Engineer: How does a small binder grip a site where greasy methionine, phenylalanine and tryptophan side chains sit among polar loops and acidic groups? That is the problem on this Lactobacillus flavodoxin.

The target sequence: MTNTLVAYYSLTGNTKKIANEISKVIGSNLFEITVAADTFPNGMFETADVAKEQRKTGNLPSLTSHIPEMSSYDKIIVAGPNWSGAVATPVVSFLKDIQGFAEQIISINTSVGQNDNLYNEDFREQANDLNVVLTVNNDAEKAIDYLK

The starting minibinder: MLNLSLEEAKDELRRRGLPDDLIPEYVEIIAKTFGISEEDAGNLLLIAFILYQSGYSKKDIVEIVAEILIKSGLNSDESKEDAIKKLKEIFNVD

The predicted pose of the binder on its target:
């Protein structure tokens, strides 16, 4: 019997919608990755600058949500927006905080396009020793089918 | 004045470093605010982002985008002054 956690970060709600749909279909627990309310400003120019600076400097945002006990899960779906070919910085922080999880990681990115090669390379790099077994772009059904 | 498809404008915005999930949000806001197509909104958004990356101030960007809106005839009911006011709200200027 599979016990899966769906962990997600969503800046605009798009990733949240997909994560909720997957969690509902597979009957999983759902974990929202959150950061302080003022981490990203109320403007697109400033948000792009903040995200870029966080990755450049390594000053990643700390999570405000409490990571649940991981020992009962045999899979974690990590869903986040594709930020210009990079993992969203709250998701990078989450991946750092779950180092030591020995089971399977499924990566889902949401984006305006279908090209996810750069995102997947970055995700595997940020995941470090985590066991990434599947990468999916926008396609909730592919992730669900893998879990069957 | 860029004449990209919506998909081309979105791809270029992404390539230039605008987080993907902001792109549909701002395209929709601009299109609805000015009563223009999402394709035209996407091209205006791209112009704004290129100007920002080129070092223009947000105030100058709003002026330039408003002028494009008026001169291109995309919204014939809008004064330049009203367009500037709305763009300042969209781009969080002030």
């Amino acid at each position: 019997m599979t016990n899966t956690l769906v962990a997600y970060y969503s800046l605009t709600g798009n990733t949240k919608k997909i994560a909720n749909e997957i969690s509902k279909v597979i009957g999983s627990n759902l974990f929202e990755i959150t950061v302080a309310a003022d981490t990203f400003p109320n403007g697109m120019f400033e948000t792009a600058d903040v995200a870029k600076e966080q990755r450049k400097t390594g000053n990643l945002p700390s999570l405000t949500s409490h990571i649940p006990e991981m020992s009962s899960y045999d899979k974690i779906i990590v869903a986040g927006p594709n930020w210009s070919g990079a993992v969203a910085t709250p998701v990078v922080s989450f991946l750092k905080d779950i180092q030591g999880f020995a089971e399977q990681i499924i990566s889902i990115n949401t984006s305006v396009g279908q090209n996810d090669n750069l995102y997947n390379e970055d995700f595997r790099e940020q995941a470090n020793d985590l066991n990434v077994v599947l990468t999916v772009n926008n396609d909730a059904e592919k992730a669900i089918d893998y879990l069957k | 004045m860029l004449n990209l498809s919506l998909e081309e404008a979105k791809d270029e915005l992404r390539r230039r470093g605008l987080p993907d999930d902001l792109i549909p949000e701002y395209v929709e806001i601009i299109a609805k605010t000015f009563g223009i197509s999402e394709e035209d909104a996407g091209n205006l958004l791209l112009i704004a982002f290129i100007l920002y990356q080129s070092g223009y101030s947000k105030k100058d960007i709003v002026e330039i985008v408003a002028e494009i809106l008026i001169k291109s005839g995309l919204n014939s009911d809008e004064s330049k002054e009203d367009a500037i006011k709305k763009l300042k709200e969209i781009f969080n200027v002030d």

Analyst: It has to cover nonpolar surface while giving buried polar groups hydrogen-bond partners. Every structure and binding change here is computed, with no measurement to confirm it. Each trial mutates the incumbent, the best design so far.

Engineer: Does the D20F, E25T variant outperform the starting design?

Analyst: No, it is predicted to underperform badly. Binder Asp20, in helix 2, hydrogen-bonds to the backbone of target Ser84 and Val112, while Glu25 only grazes target Thr12. Phenylalanine's ring cannot make those bonds, a plausible cause, but the variant has no reliable placement to inspect.

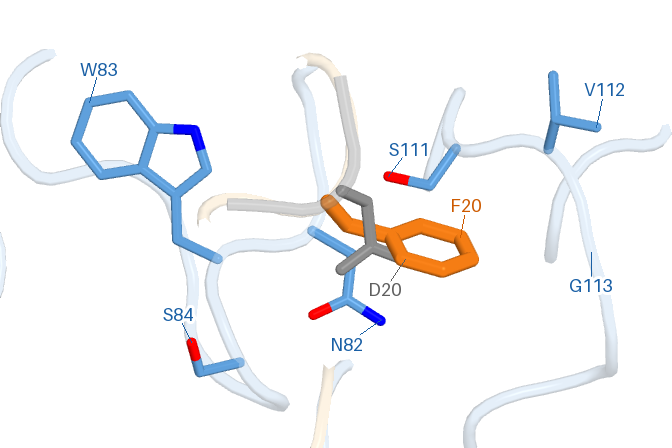
D20F near target Asn82, Ser84 and Val112, with the old side chain gray, the new one orange and target residues blue. In every panel, a dashed line is a polar contact in that particular model; the text counts only contacts that most of the models share.

Engineer: True or false: A48V with Y52V strengthens binding.

Analyst: False; predicted binding gets much weaker. In binder helix 3, Ala48 brushes target Phe45, while Tyr52 lies against it and hydrogen-bonds to target Asp49. Valine lacks tyrosine's reach and hydroxyl, though the complex is too uncertain to apportion blame.

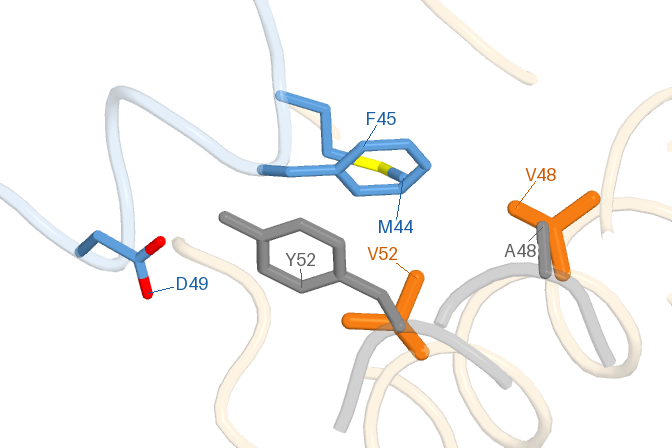
Y52V and A48V near target Met44, Phe45 and Asp49.

Engineer: Which direction does binding move with R14K and P19F?

Analyst: Sharply downward, in the prediction. Lys14, in binder helix 1, keeps the backbone bond to target Ser84. Phe19, in the following loop, reaches beyond proline's partners, target Ala48 and Trp83, to Leu11, Thr47 and Ala51. But binder Asp20 loses its bonds to the target backbone, so the added bulk may unseat its neighbour.

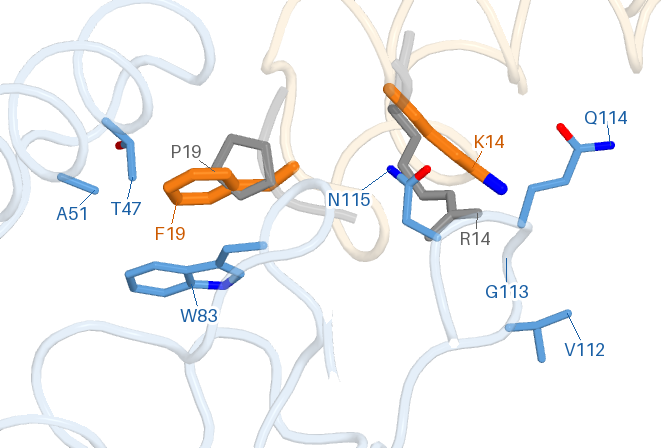
P19F and R14K near target Thr47, Trp83 and Gln114.

Engineer: Should L22I with A48V be avoided?

Analyst: Yes, modelled binding drops steeply. In binder helix 2, Leu22 nestles against target Leu11, Met44 and Thr47; isoleucine trades Thr47 for Thr12. Val48 meets target Phe45, but binder Phe49 loses that ring and Asp20 its bond to target Val112. Either side chain's branching near the backbone could disturb the fit.

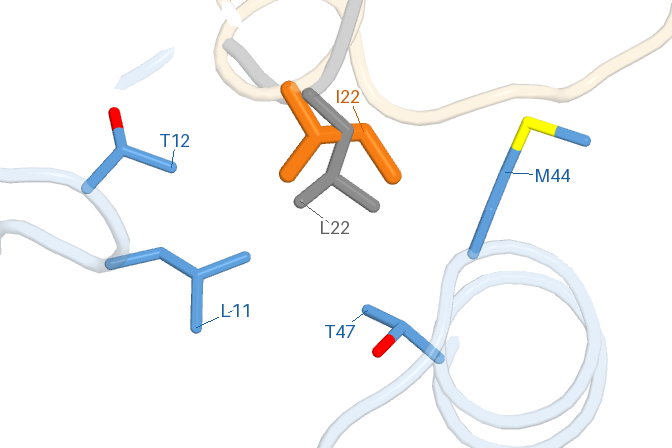
L22I near target Leu11, Thr12, Met44 and Thr47.

Engineer: Would L45F and F91Y hurt how this binder sticks?

Analyst: Yes, they're predicted to hurt a lot. In helix 3, the binder's new Phe45 adds target Phe45 to leucine's contact with Met44, and Tyr91, in helix 5, still touches both. Binder Lys58 and Ile61, however, lose target Phe45, which suggests crowding.

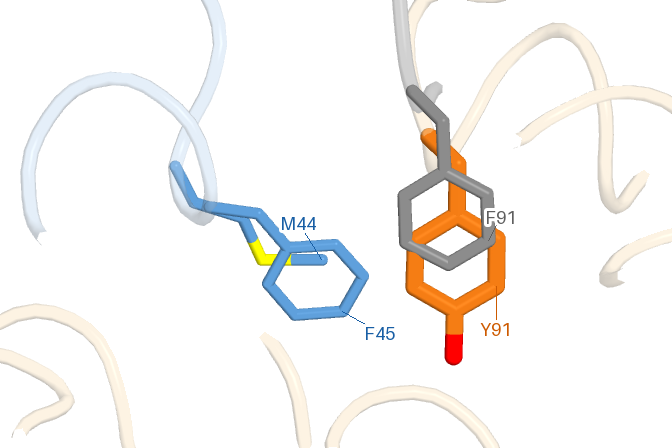
F91Y near target Met44 and Phe45.

Engineer: Any binding benefit from G17T with Y52N?

Analyst: None; the pair is a large predicted liability. Thr17, in the binder loop, gains a backbone bond to target Ser84. Asn52 still touches target Phe45 but loses Asp49, probably being too short. Binder Asp20, Ile23 and Pro24 also lose interactions with target Val112.

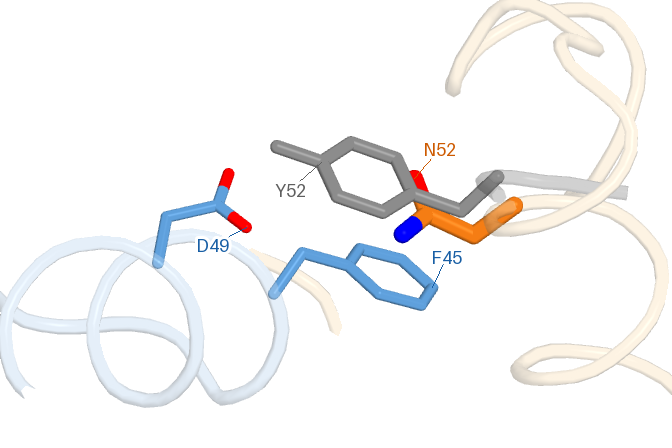
Y52N near target Phe45 and Asp49.

Engineer: Does D20S with Y52M outperform the incumbent?

Analyst: No, it is expected to bind far worse, and its position on the target is unresolved. Serine is shorter than aspartate and uncharged, and methionine has no hydroxyl for target Asp49, so hydrogen bonds may fail at both places.

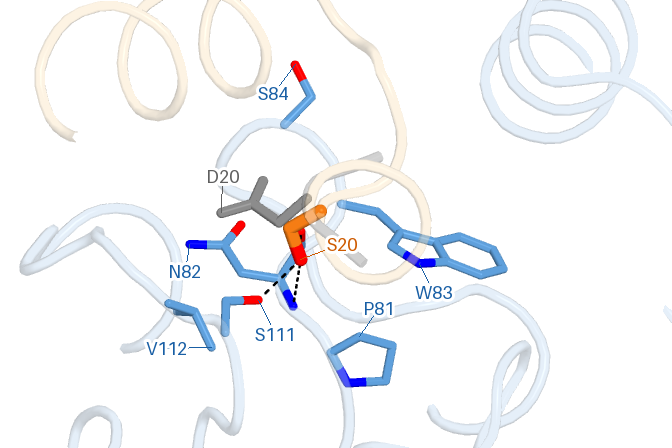
D20S near target Asn82, Ser84 and Val112.

Engineer: True or false: R14M with D21V improves binding.

Analyst: False; computed binding falls sharply, with no dependable arrangement. Binder Arg14 normally rests against target Ser84. Asp21, in helix 2, sits against target Leu11, Thr12 and Pro81 and hydrogen-bonds to Trp83. Valine's side chain cannot hydrogen-bond, which may be the cost.

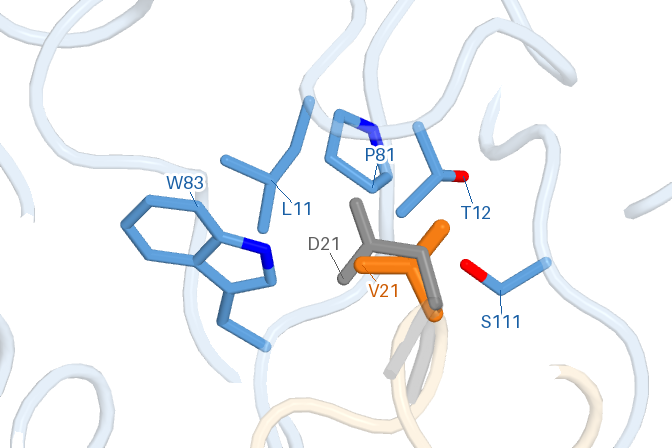
D21V near target Leu11, Thr12, Pro81 and Trp83.

Engineer: Which way does binding go with I23V and F91L?

Analyst: Downward, by prediction. Both binder side chains shrink: Val23, in helix 2, keeps only a faint touch on target Val112, and Leu91 keeps target Phe45 but loses Met44. Binder Asp20 also loses its Val112 bond. Thinner nonpolar cover is a plausible explanation.

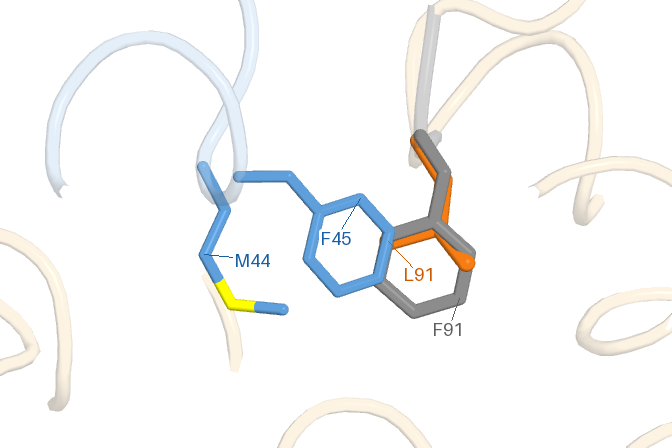
F91L near target Met44 and Phe45.

Engineer: Should P24I with I84L be avoided?

Analyst: No, it boosts predicted binding and becomes the incumbent. Ile24, in binder helix 2, meets target Val112 as proline did, while Leu84, in helix 5, stays clear of the target. Binder Asp20 gains a backbone-to-backbone bond with target Asn82, and Glu25 settles against Thr12. Replacing proline restores a backbone NH and may let the helix seat better, though neither mutation is tested alone.

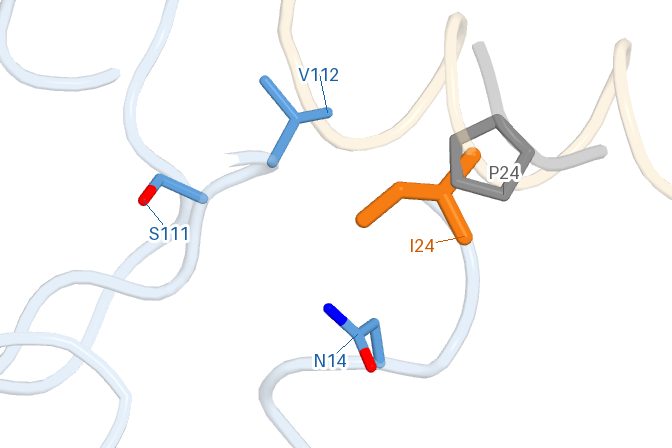
P24I near target Asn14, Ser111 and Val112.

Engineer: Would D20W and D21Y hurt the incumbent's grip?

Analyst: Yes, they're predicted to hurt severely, leaving no credible complex. Bulky rings replace the small carboxylates that bond to target Trp83, Ser84 and Val112, and probably cannot fit among those loops.

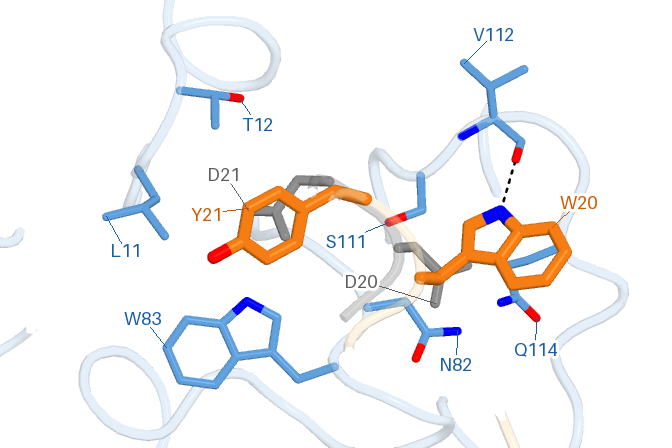
D20W and D21Y near target Thr12, Asn82, Trp83 and Val112.

Engineer: Any benefit from Y26K with K58P?

Analyst: None; it's a predicted liability. Lys26, in binder helix 2, touches target Met44 as tyrosine did. Pro58 touches target Phe45 but forfeits lysine's salt bridge to Glu46 and may strain binder helix 4, both plausible costs.

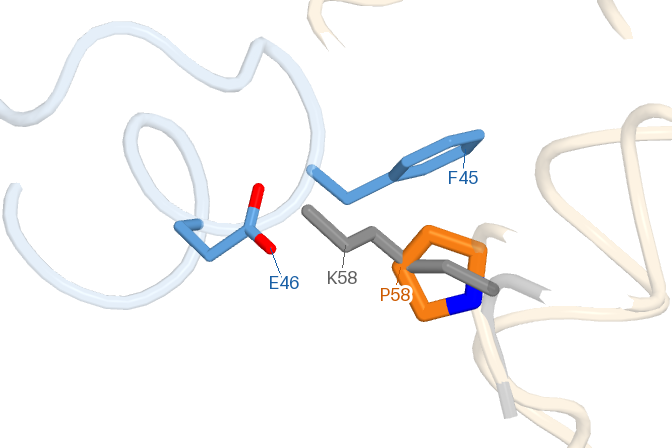
K58P near target Phe45 and Glu46.

Engineer: Does the L22N, Y26K variant outperform the incumbent?

Analyst: No, it underperforms heavily in the prediction. Both new residues touch target Met44, but Asn22 gives up Leu11 and Thr47. A polar amide probably suits this greasy spot poorly, though Y26K appears in both losing pairs and may contribute.

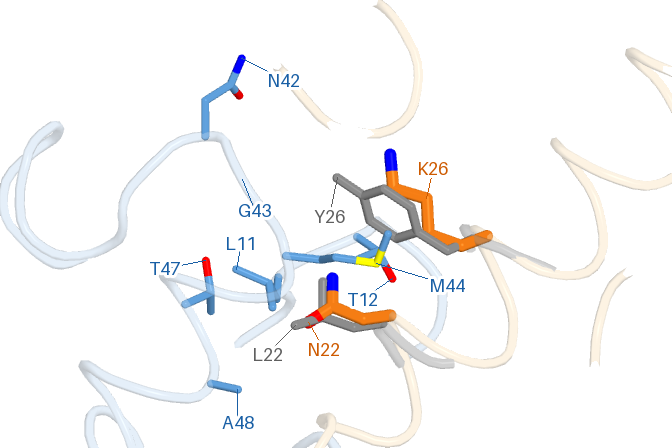
L22N and Y26K near target Leu11, Met44 and Thr47.

Engineer: True or false: P19T with N92G tightens binding.

Analyst: False; modelled binding weakens. Binder Thr19 keeps target Trp83 but loses Ala48, and Gly92, near the binder's end, drops a faint contact with target Asn42 and Gly43. Proline's compact, rigid ring may suit its loop better than either threonine or phenylalanine.

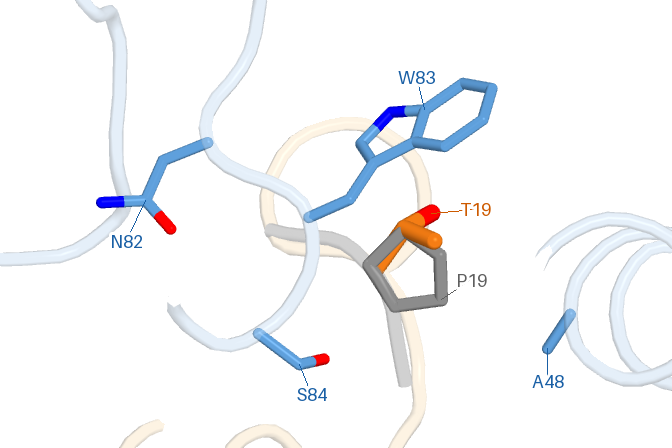
P19T near target Ala48, Trp83 and Ser84.

Engineer: Which direction does binding move with R14S and Y26G?

Analyst: Upward, as predicted, so both mutations are kept. Binder Ser14 retains the backbone bond to target Ser84 and touches Gln114, losing arginine's bond to Asn115. Gly26 nearly lets go of target Met44, while binder Leu18 and Leu45 shift from Met44 to target Phe45. Less bulk may let the binder resettle, but similar shifts occur in weaker variants, so the contacts don't fully explain the gain.

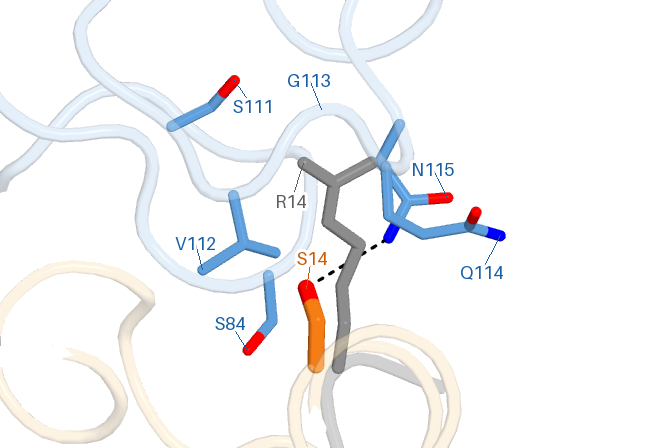
R14S near target Ser84, Gln114 and Asn115.

Engineer: Which design is best overall?

Analyst: This last one, carrying R14S, P24I, Y26G and I84L. It has a confidently modelled interface and is predicted to bind far better than the start.

Its sequence: MLNLSLEEAKDELSRRGLPDDLIIEGVEIIAKTFGISEEDAGNLLLIAFILYQSGYSKKDIVEIVAEILIKSGLNSDESKEDALKKLKEIFNVD

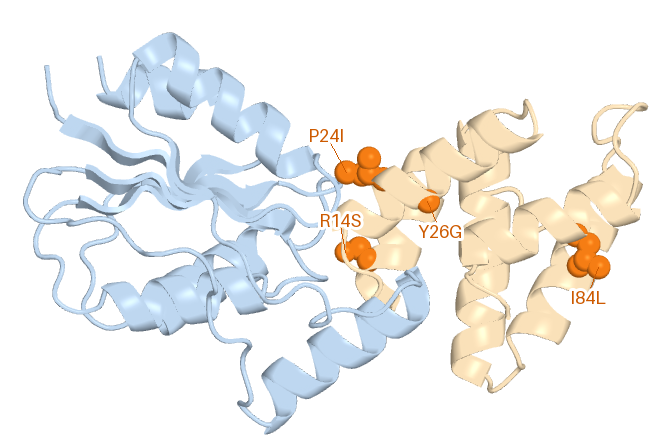
The final complex, target pale blue and binder pale orange, with side chains that differ from the start as orange spheres.

Engineer: What does this target want from a binder?

Analyst: Mutations come in pairs, so preferences at single positions are inferences. The predictions favor small, acidic Asp20 and Asp21 bonding into the target loops around Trp83 and Val112, with compact Pro19 beside them. They favor nonpolar Leu22 against target Leu11, Met44 and Thr47, and Ile23 and Ile24 against Val112.

Around target Phe45, they favor binder Leu18, Leu45, Phe49 and Phe91, edged by Tyr52 bonding to target Asp49 and Lys58 pairing with Glu46. Small residues at binder positions 14 and 26 do well together. Avoid replacing the aspartates, shortening Tyr52, making position 22 polar, losing the salt bridge or adding bulk around target Phe45.